# Designing a nanobody against a DUF7343 protein

The target is a DUF7343 domain-containing protein from Thermoprotei, and the sequence used here may be just one domain of it. The binding site is a helical surface bordered by strands. The binder is a 116-residue nanobody (VHH).

Target sequence: MQRLFLNFVAKGKGEIILEEAPLLDDKDKQILEVIRKFGGEVAQTIVVKYTGLPKSTISRKIRKLEKMGYIKVIRKGRINILKIVKEEE

Starting nanobody: QVQLQESGGGLVQAGGSLRLSCVASGRISSDSLTVWFRQAPGKERKFVAAIDGEDTQYAESVKGRFTISRDNAKNTVHLQMNSLKPEDTAVYYCHSIDDDTGNKYWGKGTQVTVSS

The two are predicted to dock like this:
Amino acid sequence: MQRLFLNFVAKGKGEIILEEAPLLDDKDKQILEVIRKFGGEVAQTIVVKYTGLPKSTISRKIRKLEKMGYIKVIRKGRINILKIVKEEE
Amino acid sequence: QVQLQESGGGLVQAGGSLRLSCVASGRISSDSLTVWFRQAPGKERKFVAAIDGEDTQYAESVKGRFTISRDNAKNTVHLQMNSLKPEDTAVYYCHSIDDDTGNKYWGKGTQVTVSS
């Protein structure tokens, strides 16, 4: 159970109302769960197929999860490998 | 409606080889994701290998020993298992996601038993 107070966290420089950053939503958790099913490391294209989510949604979620420190994106040739580096609580 | 059927399991001595097959009984796209999972008694189902078009991925514990491949003419995905170890003993399940429909299918499993 996690709360997102308000997405207006950046109202102005230096006057940001400190609210907890958006926590993992259901789609973020779904992506992490798929990666775990594949042993903690899996191709991004497999995550797209397994979740059924649009490629654009997966791309945005992957960037979010990497910025939050949950995964690392590893380029191998022309594919992205997603690796869990932080366990969700 | 697609049904998956695994075959090729059995009893084999350590160091031996087996070739598993997963045959789809209906139309499934040639770019469908197919995954092998395995489940030892009392354990949760674990990833073994996946094929997505021409791309393959393997669990670390089987890299270099197992090879996944697809024969689209026969609507079949194979898992070649070499250098088998007792810890490879499990029921092996085939799982596919049809790229065209998004529908997910599971086979009933095939037993692999590796004796020392």
């Amino acid at each position: 159970m996690q709360r997102l107070f308000l997405n207006f966290v950046a109202k102005g420089k230096g006057e940001i109302i400190l609210e907890e950053a958006p926590l993992l939503d259901d789609k973020d958790k779904q992506i992490l769960e798929v990666i775990r099913k594949f042993g903690g490391e899996v191709a991004q294209t497999i995550v797209v197929k397994y979740t059924g989510l649009p490629k654009s949604t997966i791309s945005r979620k992957i960037r979010k999860l990497e910025k939050m420190g949950y995964i690392k994106v590893i380029r191998k040739g022309r594919i992205n490998i997603l690796k869990i580096v932080k366990e969700e609580e | 409606q697609v049904q998956l059927q695994e075959s090729g399991g059995g009893l084999v001595q350590a160091g031996g080889s087996l070739r598993l097959s997963c045959v789809a009984s209906g139309r499934i796209s040639s770019d469908s994701l197919t995954v092998w999972f395995r489940q030892a008694p009392g354990k949760e189902r674990k990833f073994v290998a996946a094929i997505d078009g021409e791309d393959t991925q393997y669990a670390e514990s089987v890299k270099g020993r197992f090879t996944i491949s697809r024969d689209n003419a026969k609507n079949t995905v194979h898992l070649q298992m070499n250098s088998l170890k007792p810890e490879d003993t499990a029921v092996y399940y085939c799982h596919s996601i049809d790229d065209d429909t998004g529908n997910k299918y599971w086979g009933k499993g095939t037993q692999v038993t590796v004796s020392s």

The starting nanobody meets the target around Phe38, Glu41, Val42, Ala43, Ile46, Lys49 and Tyr50. Residues are numbered sequentially along each chain, with no antibody numbering scheme. All structures and binding changes here are computed predictions, and none is an experimental observation.

Each design makes one swap in the incumbent, the best nanobody so far, and is compared with it.

## D52Y

Q: The binder's Asp52, in CDR2, rests against target Lys49 and forms a salt bridge with it. What happens with tyrosine in its place?

A: The swap is strongly disfavored by the calculation. No reliable binding arrangement emerges, so the cause is uncertain. The salt bridge is necessarily gone, and the large, rigid ring may fit poorly here.

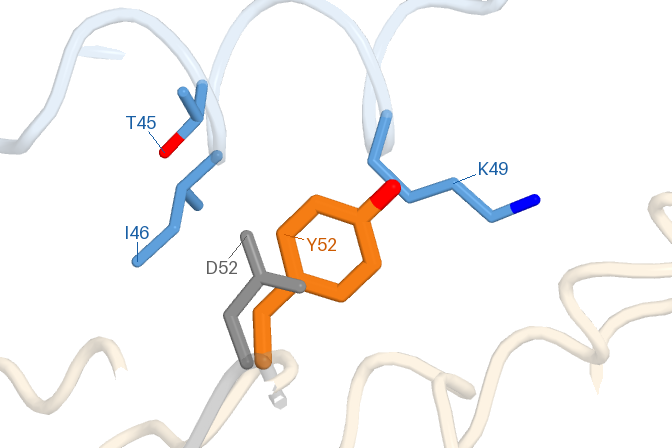
Close-up of D52Y with target Thr45, Ile46 and Lys49, showing the old side chain in gray, the new one in orange and the target's residues in blue. Dashes in these pictures mark polar contacts in a single prediction; a bond that most other predictions lack is treated as absent in the text.

## L33I

Q: In CDR1, the binder's Leu33 lies against target Ile46 and Lys49. How does its isomer, isoleucine, compare?

A: The calculation disfavors it, and the complex cannot be modelled with confidence. Isoleucine is just as hydrophobic but branches closer to the backbone, which suggests that shape matters here.

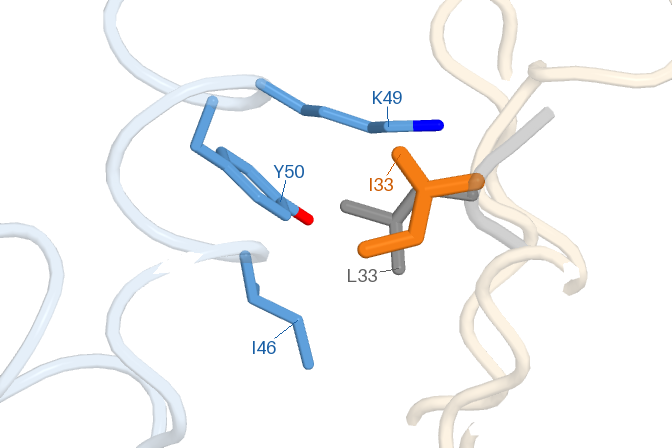
L33I beside target Ile46, Lys49 and Tyr50.

## L33K

Q: What if the same Leu33, touching target Ile46 and Lys49, becomes lysine?

A: This design is heavily disfavored, and its placement on the target is uncertain. Lysine probably spoils a hydrophobic contact while bringing a positive charge close to that of target Lys49.

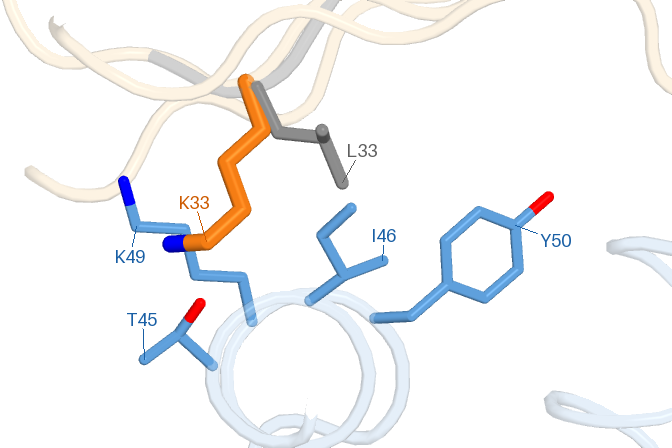
L33K laid onto the earlier design's pose, with target Thr45, Ile46, Lys49 and Tyr50.

## I97R

Q: The binder's Ile97, in CDR3, leans on target Tyr50. How does arginine fare there?

A: The calculation strongly disfavors arginine and finds no trustworthy complex. Although arginine can stack with aromatic rings, it may be too long for this spot, and its charge may be unwelcome near target Lys49.

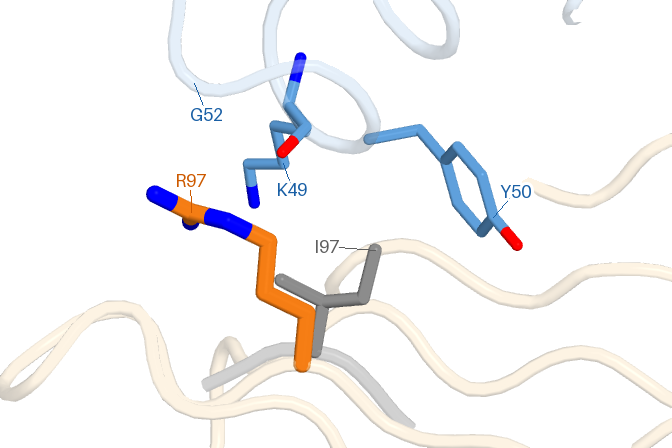
I97R with target Lys49, Tyr50 and Gly52.

## D52L

Q: The binder's Asp52 still touches target Lys49 and pairs with its charge. What does leucine do there?

A: Leucine is favored by the calculation, and this design becomes the incumbent. Leu52 touches target Thr45, Ile46 and Lys49. Elsewhere in the binder, Leu33 reaches target Tyr50 and Asp99 settles against Lys49, while Asp31 loses a backbone hydrogen bond to Lys49.

Hydrophobic contact from a medium-sized side chain seems to be worth more here than the salt bridge. Lysine has a long hydrocarbon stem, so it can offer a nonpolar surface as well as a charge.

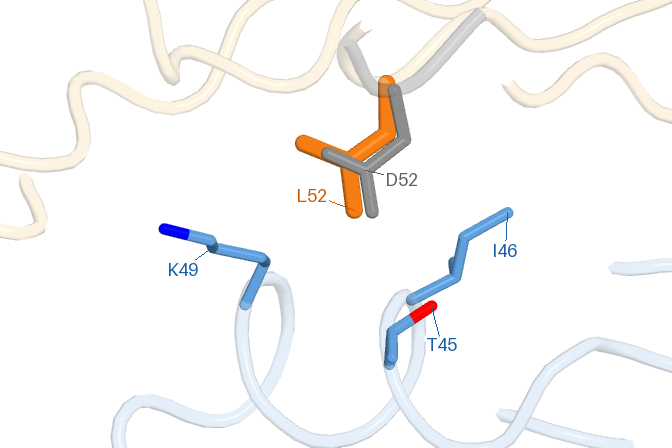
D52L alongside target Thr45, Ile46 and Lys49.

## I97V

Q: With Leu52 in place, the binder's Ile97 still meets target Tyr50. What follows from shortening it to valine?

A: The calculation favors the swap, so the incumbent now carries D52L+I97V. Val97 keeps the contact with Tyr50, and the binder's Leu33 loses touch with target Lys49. The contacts do not explain the gain, though a compact side chain may sit more comfortably against the ring.

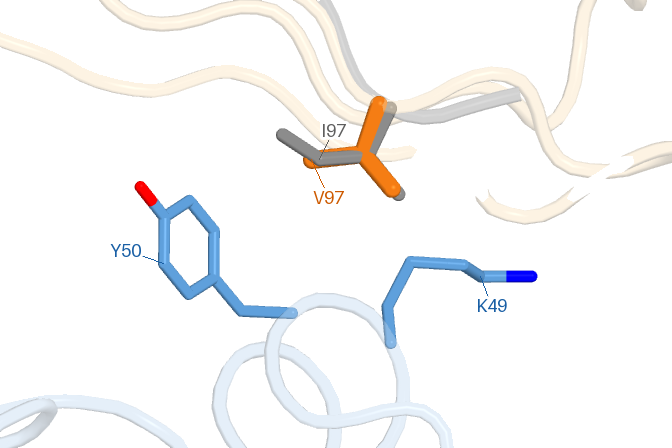
I97V next to target Lys49 and Tyr50.

## V35I

Q: The binder's Val35, in CDR1, touches target Phe38. What does the extra carbon of isoleucine change?

A: The calculation has no real preference, and Val35 stays. Ile35 touches both Phe38 and Tyr50 of the target, and the binder's Leu33 regains Lys49. There appears to be room for either side chain, but added contact need not improve predicted binding.

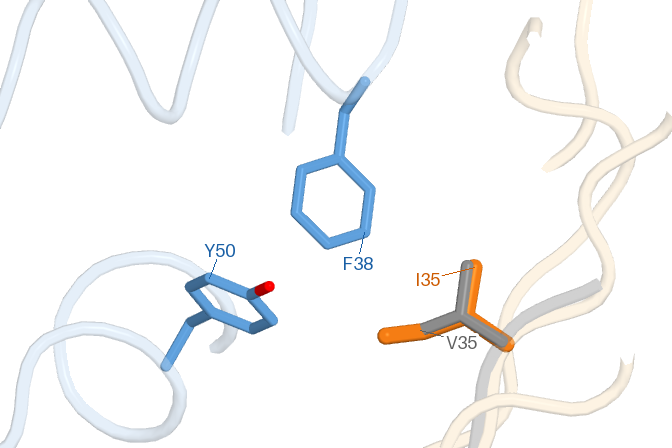
V35I with target Phe38 and Tyr50.

## Q57L

Q: In the incumbent, Gln57 of CDR2 lies against target Val42 and Ile46 and hydrogen-bonds to the backbone of Ala43. How does leucine compare?

A: It is disfavored by the calculation. Leu57 touches target Phe38, Val42 and Ile46, but its side chain cannot form a hydrogen bond. Glutamine probably suits this spot because it both covers nonpolar surface and satisfies a polar backbone group.

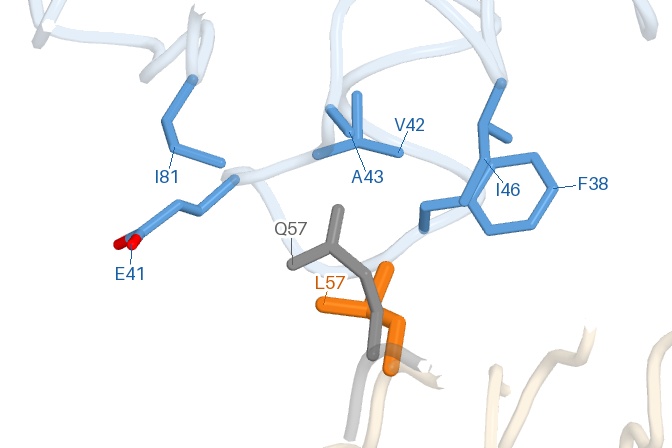
Q57L among target Phe38, Glu41, Val42, Ala43, Ile46 and Ile81.

## K104F

Q: The binder's Lys104, in CDR3, rests against target Tyr50 and hydrogen-bonds to its backbone. What happens when it becomes phenylalanine?

A: The calculation disfavors this by a wide margin. Phe104 still touches Tyr50, but the hydrogen bond is lost. Contact with an aromatic ring apparently cannot make up for lysine's polar tip.

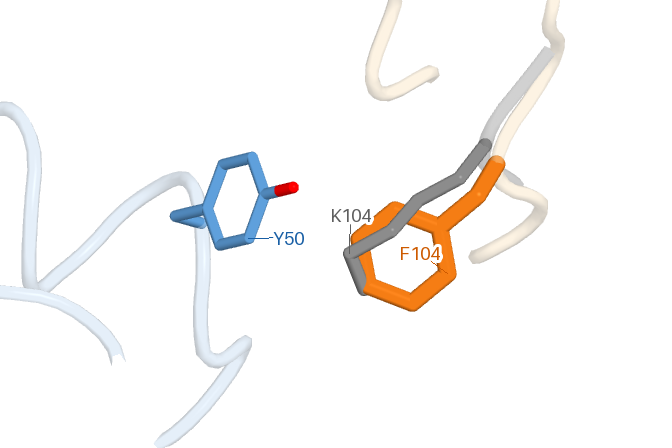
K104F beside target Tyr50.

## L33W

Q: The binder's Leu33 now touches target Ile46 and Tyr50. What is the effect of tryptophan there?

A: Tryptophan is strongly disfavored, and no dependable docked structure results. Its double ring is probably too bulky for the space that leucine fills.

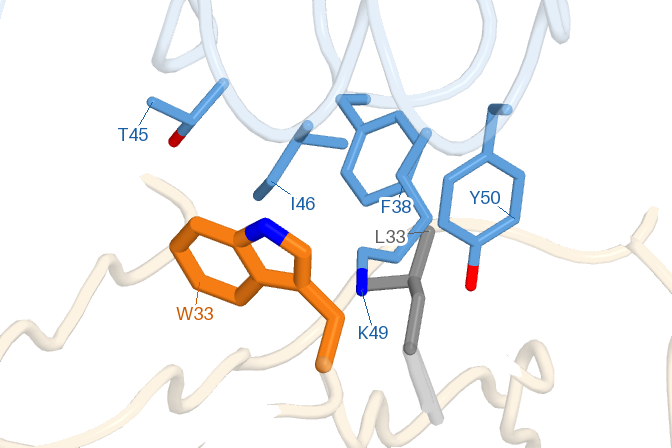
L33W amid target Phe38, Thr45, Ile46, Lys49 and Tyr50.

## L33K with Leu52 and Val97

Q: The incumbent has changed since lysine was tried at binder position 33, and Leu33 now contacts target Ile46 and Tyr50. How does lysine fare in this setting?

A: Once more the calculation heavily disfavors it and leaves the binding arrangement unresolved. The same result in both backgrounds suggests that the position itself is unsuited to a long, charged side chain.

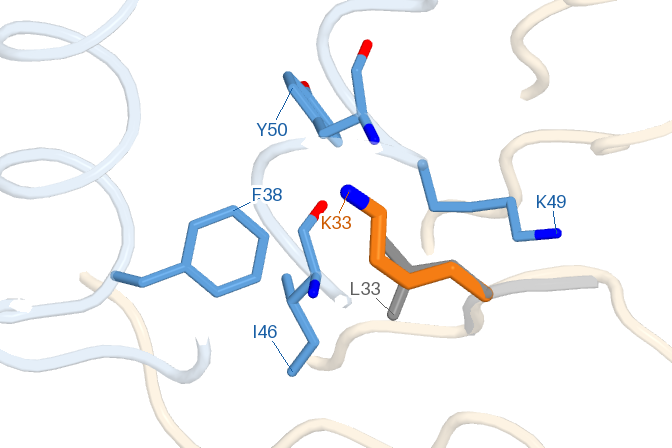
L33K overlaid on the earlier design's pose, with target Phe38, Ile46, Lys49 and Tyr50.

## L52E

Q: The binder's Leu52 touches target Thr45, Ile46 and Lys49. What does glutamate, which could pair with that lysine, do in its place?

A: The swap is strongly disfavored by the calculation, with no convincing complex to inspect. Glutamate may be costly to strip of water beside Ile46, and a nearby opposite charge does not guarantee a useful salt bridge. Of the residues tried here, leucine seems to combine size and nonpolar character best.

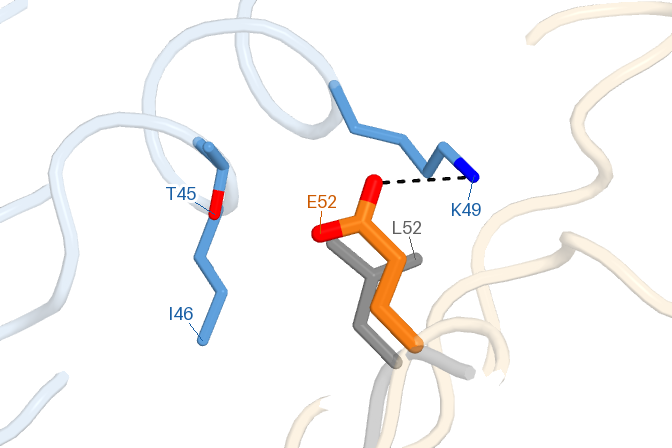
L52E with target Thr45, Ile46 and Lys49.

## K104R

Q: The binder's Lys104 touches target Tyr50 and bonds to its backbone. How does arginine, with the same charge, compare?

A: The calculation disfavors arginine by a large margin. Arg104 keeps the backbone hydrogen bond but no longer nestles against Tyr50. The binder's His95 loses its hydrogen bond to Tyr50, and Val97 loses its contact with that residue. Meanwhile, binder Phe37 picks up Tyr50 and Leu33 regains target Lys49.

The broader tip of arginine seems to disturb the arrangement around Tyr50. Taken with K104F, this suggests that the position needs both lysine's hydrogen bond and its slim shape.

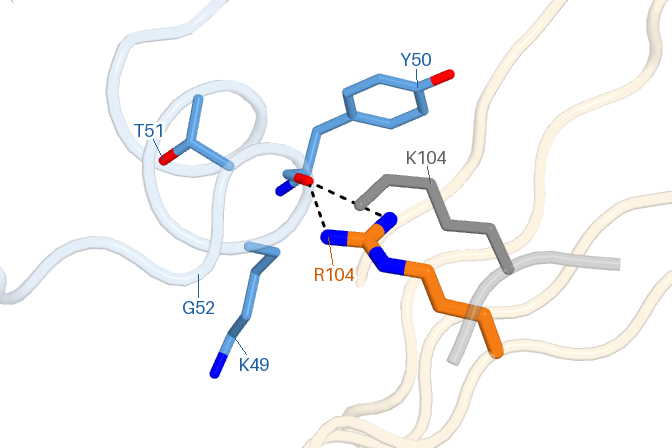
K104R near target Lys49, Tyr50, Thr51 and Gly52.

## L33Y

Q: What if the binder's Leu33, in contact with target Ile46 and Tyr50, becomes tyrosine?

A: This design is strongly disfavored, and its position on the target remains in doubt. As with tryptophan, the ring may crowd the interface. Every replacement tried here changes leucine's shape, bulk or charge, so a close hydrophobic fit is the likely requirement.

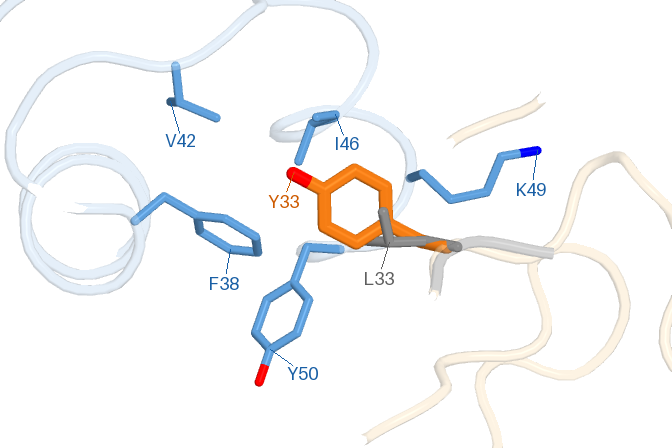
L33Y placed on the earlier design's pose, with target Phe38, Val42, Ile46, Lys49 and Tyr50.

## I28L

Q: The binder's Ile28, in CDR1, makes no lasting contact with the target. Does leucine change anything?

A: The swap is neither favored nor disfavored, and Ile28 is kept. Leu28 also stays clear of the target, which probably explains why this exchange matters so much less than the reverse one at position 33.

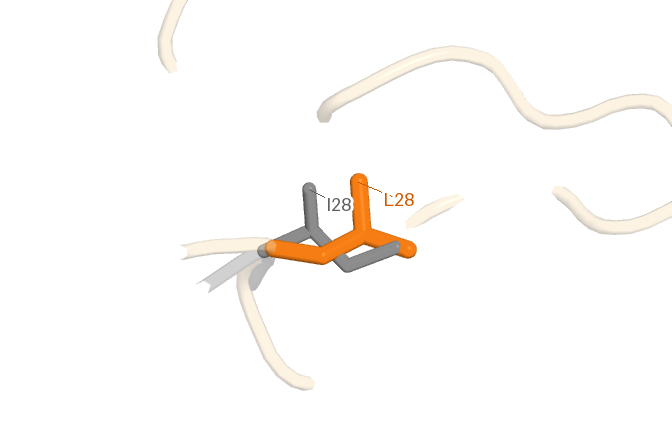
Close-up of I28L, with no target residue near enough to be drawn.

## D99S

Q: The binder's Asp99, in CDR3, touches target Lys49 and forms a salt bridge with it. What happens with uncharged serine?

A: The calculation rates the two about equally, so Asp99 remains. Ser99 still touches Lys49 and hydrogen-bonds to it. A small polar partner appears to be enough here, even without a charge.

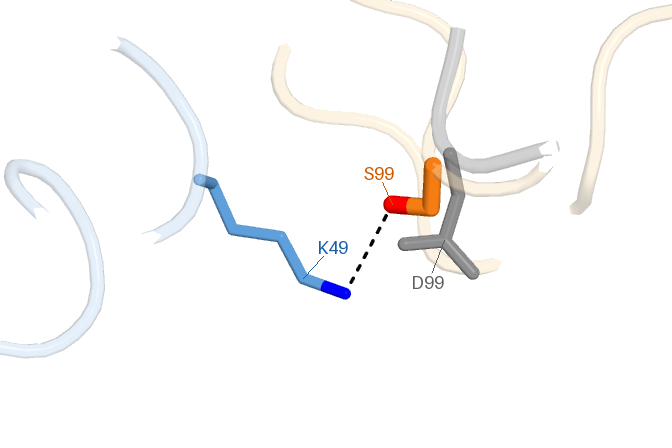
D99S beside target Lys49.

## D55L

Q: The binder's Asp55, in CDR2, has no consistent contact with the target. What does leucine do there?

A: It is favored by the calculation and joins the incumbent. Leu55 reaches target Ile46, and the binder's Leu33 regains its contact with Lys49. The likely benefit is that a charged residue with no target partner gives way to one that extends the hydrophobic cover over Ile46.

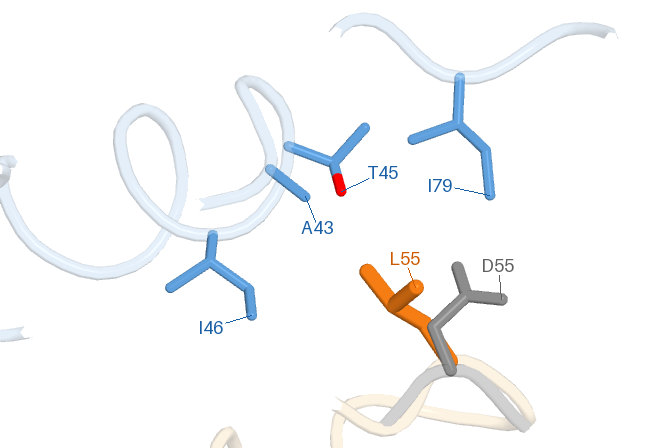
D55L with target Ala43, Thr45, Ile46 and Ile79.

## The resulting design

The best design overall carries D52L+D55L+I97V. The calculation strongly favors it over the starting nanobody, and its interface is predicted with confidence.

Final nanobody: QVQLQESGGGLVQAGGSLRLSCVASGRISSDSLTVWFRQAPGKERKFVAAILGELTQYAESVKGRFTISRDNAKNTVHLQMNSLKPEDTAVYYCHSVDDDTGNKYWGKGTQVTVSS

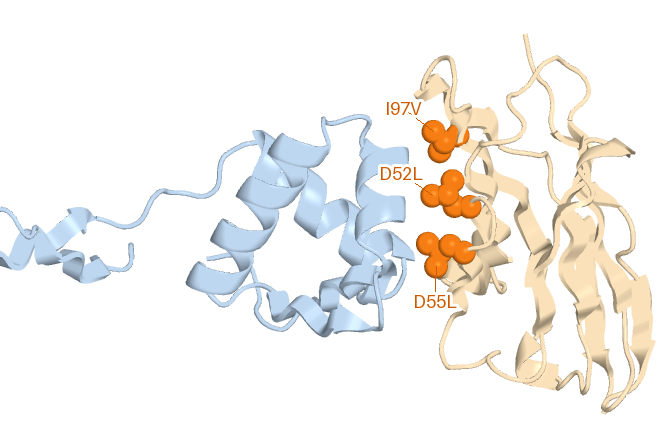
The whole final complex, with the target in pale blue, the binder in pale orange and the side chains that differ from the start as orange spheres.

## What this target wants from a binder

The predictions favor medium-sized hydrophobic side chains around target Ile46 and the neighboring Lys49. Binder Leu33 and Leu52 touch both, and Leu55 adds cover over Ile46. Position 33 is especially selective, with even isoleucine disfavored. At the tip of Lys49, either aspartate or serine serves from binder position 99.

Around target Tyr50, they favor a compact valine at binder position 97 and lysine at 104, which both touches the residue and bonds to its backbone. Binder His95 adds a hydrogen bond, and Leu33 adds nonpolar contact. At target Ala43, they favor keeping the backbone hydrogen bond from binder Gln57.

Target Phe38 accepts valine or isoleucine at binder position 35. It also meets binder Phe47 and Ala50, while binder Phe37 touches target Lys37. Those three binder positions and His95 were never varied, so their preferences are unknown.

The predictions argue against large rings at binder positions 33 and 52, lysine at 33, glutamate at 52 and arginine at 97 or 104. They also argue against trading the backbone hydrogen bonds of Gln57 or Lys104 for purely hydrophobic contact.